Mutations in a minibinder against a cyprinid immunoglobulin domain-containing protein

A phenylalanine in a loop near the N-terminus marked one edge of the site on the target, an immunoglobulin domain-containing protein from Cyprinidae. From there the site ran across neighboring strands toward the C-terminal tail. All structures and binding effects below were model predictions, and experiments might show otherwise.

Target sequence: MWLTGVFGADEVKSVMEGDSVTLNPDLTQIQGFNQILWRFGSQGSIASIVGKDISYEDDEIFRDRLELDQTGNLTIKNMKTKHSGRYKAEINHSTGTLSTIFIVNVYGKHHIWSH

Starting binder sequence: SEEEEKQLEFLEEIYEAYYKLFQQYTQKPNPKEFEKQNKNIQELQQILKYIKKETKSKKIKKIIKAILPLLKLIQQIIKKHQ

Modelled complex:
Amino acid sequence: MWLTGVFGADEVKSVMEGDSVTLNPDLTQIQGFNQILWRFGSQGSIASIVGKDISYEDDEIFRDRLELDQTGNLTIKNMKTKHSGRYKAEINHSTGTLSTIFIVNVYGKHHIWSH
Amino acid sequence: SEEEEKQLEFLEEIYEAYYKLFQQYTQKPNPKEFEKQNKNIQELQQILKYIKKETKSKKIKKIIKAILPLLKLIQQIIKKHQ
Repeated sequence: MWLTGVFGADEVKSVMEGDSVTLNPDLTQIQGFNQILWRFGSQGSIASIVGKDISYEDDEIFRDRLELDQTGNLTIKNMKTKHSGRYKAEINHSTGTLSTIFIVNVYGKHHIWSH
Repeated sequence: SEEEEKQLEFLEEIYEAYYKLFQQYTQKPNPKEFEKQNKNIQELQQILKYIKKETKSKKIKKIIKAILPLLKLIQQIIKKHQ
């Protein structure tokens, strides 16, 4: 029995508040994709590619922060602690579906001042 | 609060994901993933210890105290099969 995706996470990343992060799914095992759907936490999609068309959900949390490129990489700009979470790329390709999971933690900058 | 609820949701997702990994590894370890998972677990332990130290939420502390031993159990399985 063959499972797509893995339990746990494929990558765990940390950034400071204000930084940007780029999430790069490993697509080396497939030959292109028909669709990529990016999800945050338990919510619906936040960004997608269908064919060559890139779309973003109009979500207040991610408004003006997301950049998805044609290769499937998602950049989240000017991160806040509320953007800490589980990001999942669901990739539909010719022979099936691949999932890649990123856990991202955003450290707050102001804790440094309060010691 | 809304921020606490989002952080609890984040931590609950971590717990579920790693509980499933633990179940998988007790039944059928996947040595091809060991180096990757050990690296990820080490990073996650650092994150969780930081959150536990900084949070004032008893609910957040309680779930982290459940996640950290789970991560250690997975590391022990990895070490046993190397």

The 82-residue binder met the target with two helices. Mutations always refer to the binder, and the residues they contacted belong to the target.

1. The first round combined E3N+Y50F. E3 had grazed T81, while Y50, on helix 2, lay against Y107 and H111 and hydrogen-bonded to H111. Predicted recognition of the target was far poorer than in the starting design. The variant could not be placed reliably. Removal of the tyrosine hydroxyl was a plausible cause, although E3N was not tested separately.

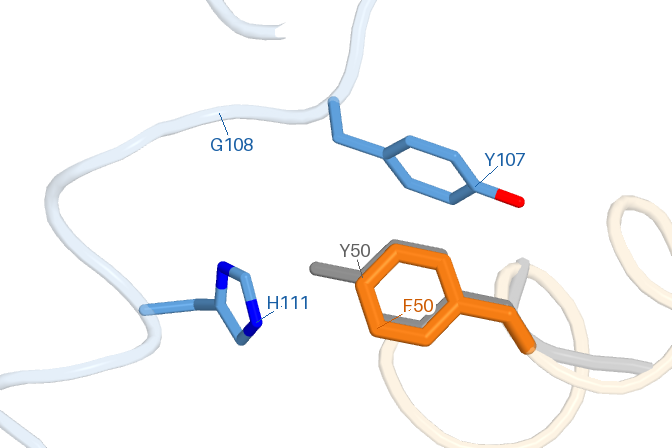
Y50F superimposed on the earlier pose near target Y107, G108 and H111, with the old side chain gray, the new one orange and target residues blue. The close-ups each come from a single predicted structure, whose polar contacts are dashed; a bond that most other predictions lack is treated as absent in the text.

2. E13Y+A17K+N40D altered both helices. E13 had touched G41 and bonded to the S42 backbone, A17 had met G8 through packing and a backbone hydrogen bond, and N40 had bonded to the A9 and D10 backbone beside E11 and V12. The variant showed greatly reduced predicted binding. No dependable pose emerged. Aspartate lacks asparagine's donor group and may have been repelled by target D10 and E11, though either other mutation could have contributed.

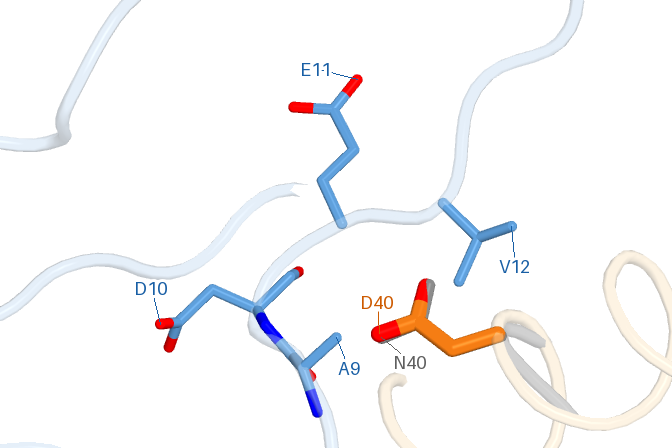
N40D overlaid on the earlier pose, with target A9, D10, E11 and V12.

3. In K20S+E54D, the helix 1 lysine had rested on F7, and E54 had no lasting partner. The computed effect was favorable for binding, and this became the best design so far. S20 retained F7 and hydrogen-bonded to the V6 backbone, while D54 stayed unengaged. Binder L21 also reached G8, and binder L44 reached V12. The small serine may have let the loop settle closer.

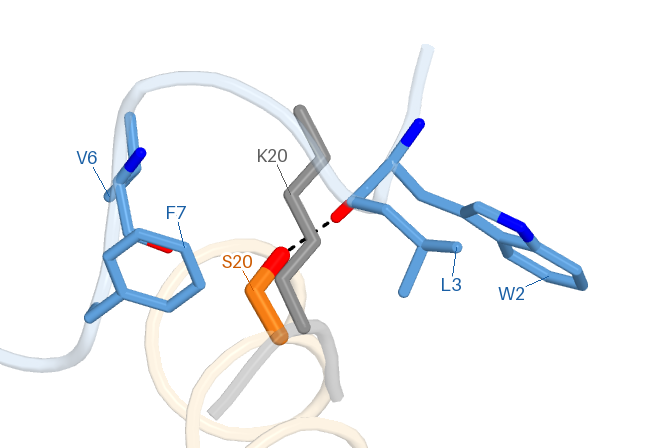
K20S with target W2, L3, V6 and F7.

4. Y18W+L21W+K36H replaced a tyrosine that touched G8 and bonded to the A9 backbone, a leucine against F7 and G8, and a lysine salt-bridged to D10. With these applied, modelled binding was sharply reduced. W18 lost steady contact, W21 kept only F7, and H36 merely brushed A9 and D10. Binder I14, S20 and Q24 lost interactions too, suggesting that the bulky indoles displaced the loop.

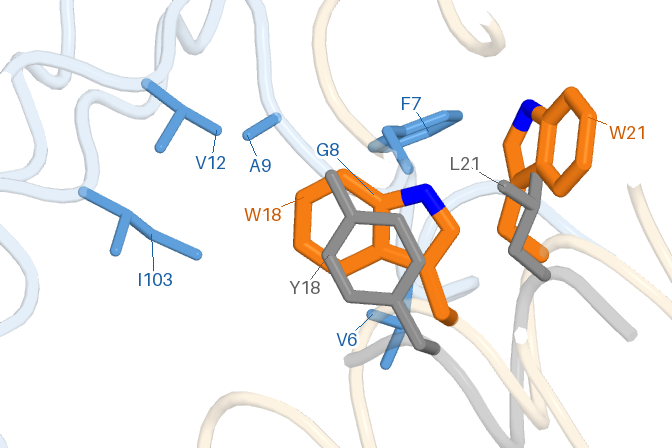
Y18W and L21W with target V6, F7, G8, A9, V12 and I103.

5. A17D+I47M+Y50E changed the residues lying against G8, N105 and the Y107/H111 pair, respectively. The predicted bond with the target was much weaker than in the best design so far. D17 added a salt bridge to R86, M47 kept N105, and binder D54 bonded to H111. However, E50 left Y107 and hardly reached H111, and the binder lost its S20 bond to V6 and its L44 contact with V12. Losing the aromatic ring probably outweighed the gains.

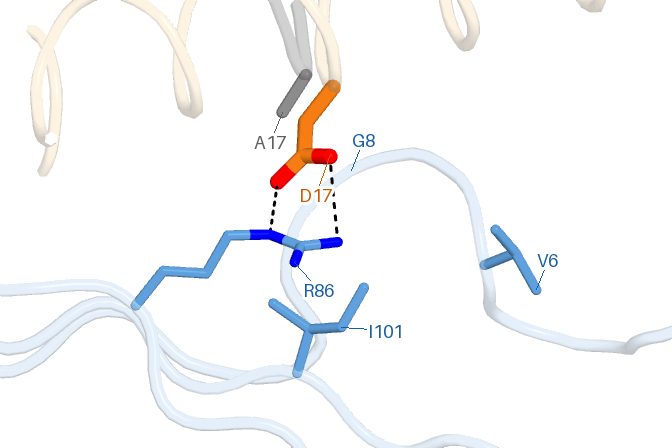
A17D with target V6, G8, R86 and I101.

6. L21A+N40Q+I47V came next. L21 had covered F7 and G8, N40 now bonded to the A9 and V12 backbone, and I47 touched N105. In predicted binding, the advantage went to the best design so far by a wide margin. The variant's placement was uncertain. Two hydrophobic side chains had shrunk, and the longer glutamine may have misaligned the amide, but these effects could not be separated.

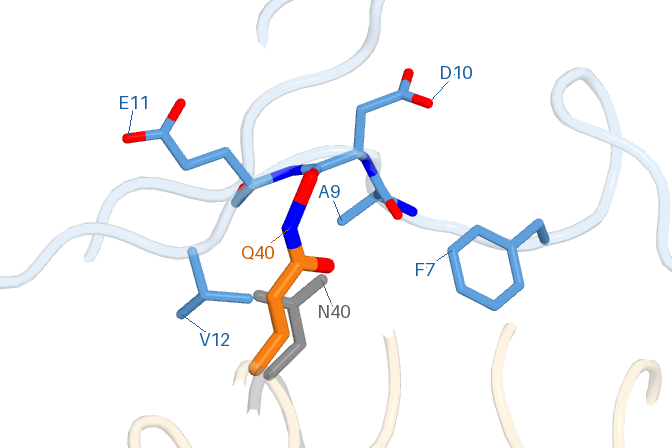
N40Q with target F7, A9, D10, E11 and V12.

7. K6Y+N40D paired a peripheral lysine, which only skimmed K82, with the asparagine bonded to A9 and V12. Computed recognition was far poorer than in the best design so far. As in round 2, a variant carrying D40 had no reliable pose. This strengthened the suspicion that a carboxylate suited this acidic stretch badly, without excluding an effect of K6Y.

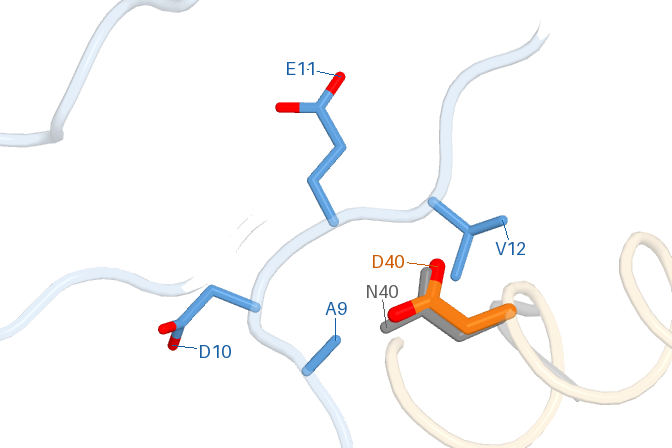
N40D superimposed on the earlier pose beside target A9, D10, E11 and V12.

8. In K6A+L8K+I47F, K6 had been marginally near K82, L8 had no regular partner, and I47 lay on N105. The variant showed improved predicted binding and was carried forward. F47 spanned N105 and Y107 and made a hydrogen bond to Y107 through its backbone. Binder Y50 gained a bond to the G108 backbone, although binder I14 left I103. Since A6 and K8 made no steady contacts, the broader ring at 47 was the likeliest contributor.

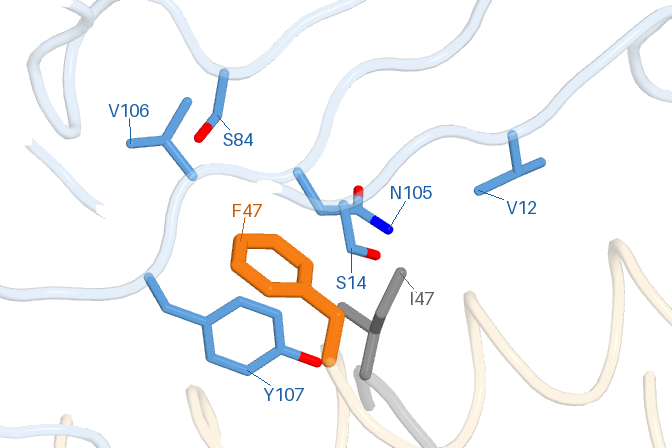
I47F with target V12, S14, S84, N105, V106 and Y107.

9. Y18H+K36E replaced the tyrosine bonded to the A9 backbone and a lysine that by now scarcely met D10. The modelled effect was unfavorable for binding. H18 still touched G8 but lacked the A9 bond, and E36 remained marginal. Added contacts from binder I14 to I103 and binder F47 to V106 did not compensate. Histidine probably lacked tyrosine's reach, and E36 may have been repelled by D10.

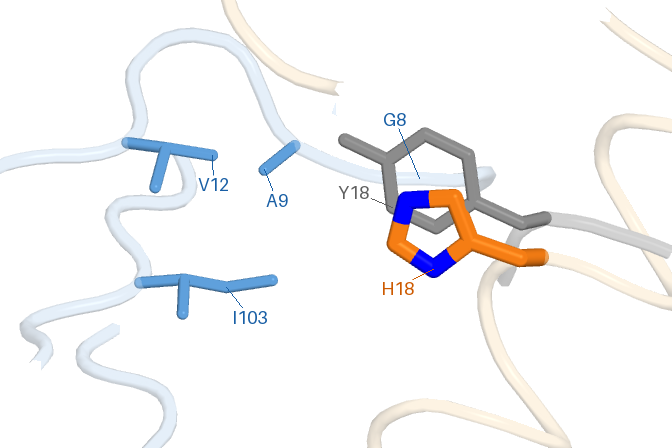
Y18H with target G8, A9, V12 and I103.

10. Y18W+E43H+F47R changed the tyrosine at G8 and A9, a glutamate that lay on V12 and bonded to S14, and the phenylalanine across N105 and Y107. With these applied, binding was predicted to fall steeply. No convincing complex was obtained. Tryptophan at 18 had also accompanied a large loss in round 4, but with three interface residues replaced, the cause remained open.

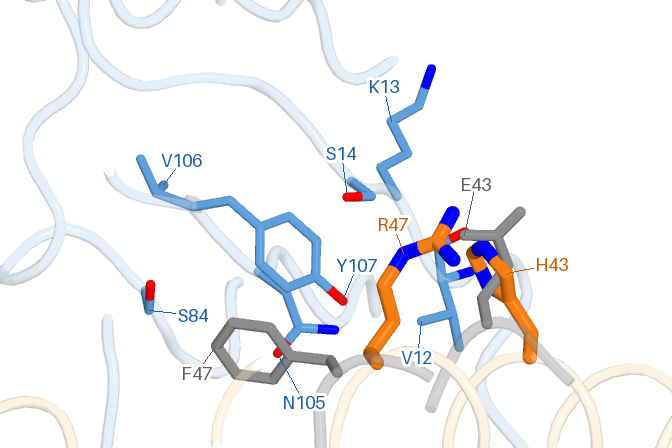
F47R and E43H with target V12, K13, S14, S84, N105, V106 and Y107.

11. E16R+D54E reversed the charge of a residue just grazing L3 and restored glutamate at a position without a steady partner. The computed bond was about as strong as in the best design so far, which was retained. R16 only brushed V6, and E54 stayed free. Both positions appeared peripheral, which favored K20S as the source of the gain in round 3.

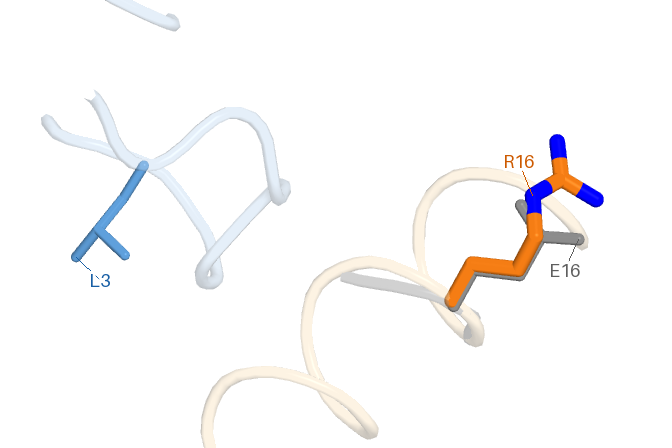
E16R with target L3.

12. E16Y+Y18H+L44P involved the glutamate near L3, the tyrosine at G8 and A9, and a leucine resting on V12 and I103. The predicted advantage lay heavily with the best design so far. The variant's position was unresolved. Proline cannot donate a helical backbone hydrogen bond and may have distorted helix 2, compounding any cost of H18.

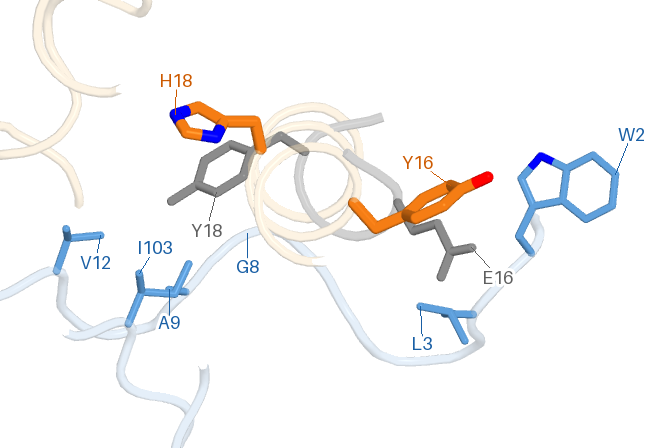
E16Y and Y18H overlaid on the earlier pose, with target W2, L3, G8, A9, V12 and I103.

13. In F10W+E43D+Y50E, F10 had nestled against S84, G85 and I103, E43 had met V12 and S14, and Y50 had engaged Y107, G108 and H111. Modelled recognition was much poorer than in the best design so far. No trustworthy pose was found. E50 again removed the ring, while W10 may have been too large and D43 too short.

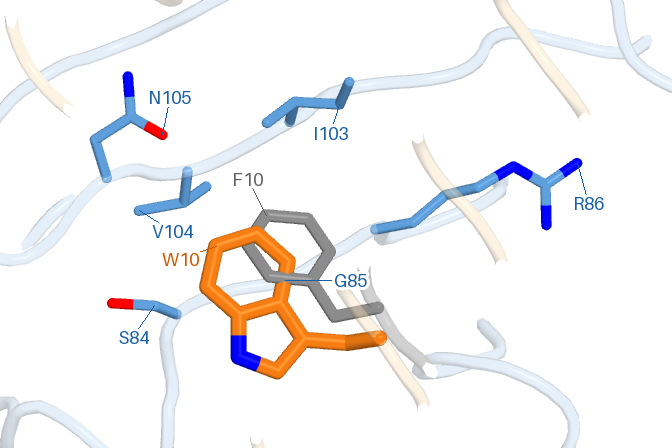
F10W with target S84, G85, R86, I103, V104 and N105.

14. N40Y+Y50V replaced two residues that hydrogen-bonded to target backbone, N40 at A9 and V12 and Y50 at G108. The variant showed reduced predicted binding. Y40 still lay on E11 and V12, and V50 on Y107 and H111, but those bonds were gone. Binder Y18 lost its A9 bond and binder E43 left V12, while binder D54 bonded to H110. Packing alone apparently could not replace the polar anchors.

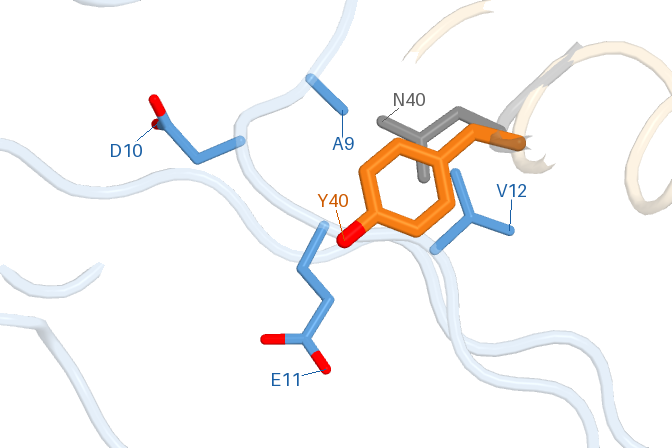
N40Y with target A9, D10, E11 and V12.

15. A17D+L44I changed the alanine against G8 and the leucine on V12 and I103. The computed effect was favorable for binding, giving a new best design so far. D17 preserved the G8 packing and backbone bond and formed a salt bridge with R86, whereas I44 kept only V12. Charge pairing was the likelier benefit, suggesting that the accompanying mutations had masked it in round 5.

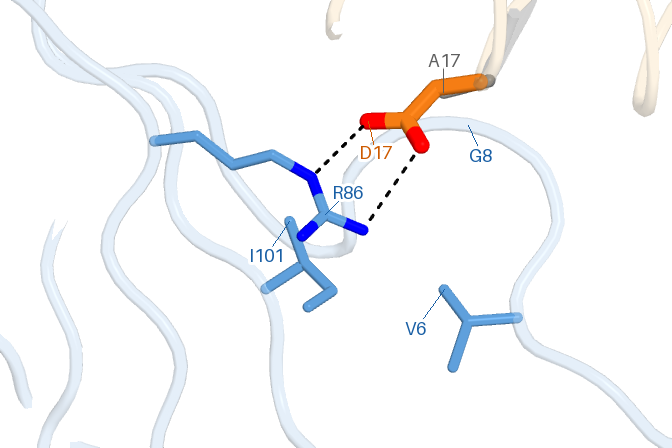
A17D with target V6, G8, R86 and I101.

16. L21Q+E43K+F47I replaced the residues on F7, on V12 and S14, and on N105 and Y107, respectively. With these applied, expected binding was greatly reduced. Q21 made only glancing contact with F7 and G8, K43 lost the S14 bond, and I47 lost Y107. The binder's F10, Q24 and Y50 also lost interactions with S84, F7 and G108, respectively, consistent with loosening across the site.

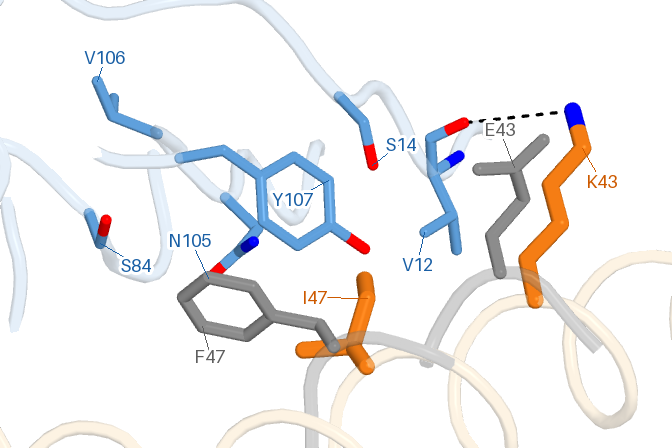
F47I and E43K with target V12, S14, S84, N105, V106 and Y107.

The best design overall came from round 15 and carried K6A+L8K+A17D+K20S+L44I+I47F+E54D. Its predicted binding was far better than that of the starting design, and its interface was modelled with confidence.

Final binder sequence: SEEEEAQKEFLEEIYEDYYSLFQQYTQKPNPKEFEKQNKNIQEIQQFLKYIKKDTKSKKIKKIIKAILPLLKLIQQIIKKHQ

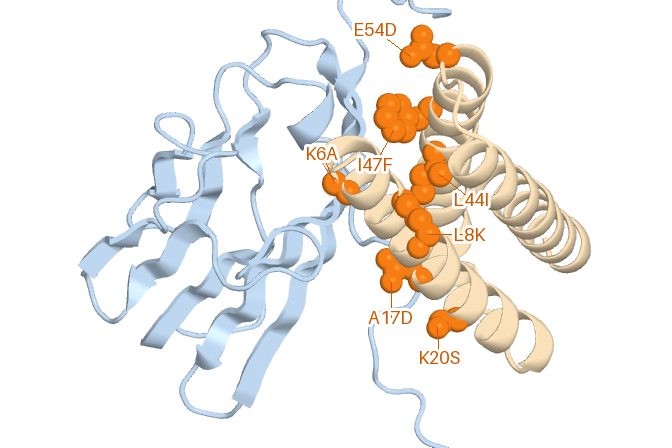
The final complex, with the target pale blue, the binder pale orange and side chains that differ from the start shown as orange spheres.

On binder helix 1, the predictions favored F10 against target S84, G85 and I103, E13 bonded to the S42 backbone, and an aspartate at 17 paired with R86. The target's N-terminal loop was best served by a tyrosine at 18 reaching the A9 backbone, with a small serine at 20, L21 and Q24 around F7. On binder helix 2, they favored the amides of Q37 and N40 for backbone hydrogen bonds, E43 for S14, and an aliphatic residue at 44 on V12. Aromatic rings were preferred beside target Y107, with phenylalanine at 47 and tyrosine at 50.

The predictions argued against replacing binder Y18, N40 or Y50, particularly with an acid at 40 or 50. Tryptophan along the helix 1 interface, proline at 44 and substitutions at 21 or 43 also appeared only in poorer variants. Because every round combined mutations, these single-residue preferences remained inferences.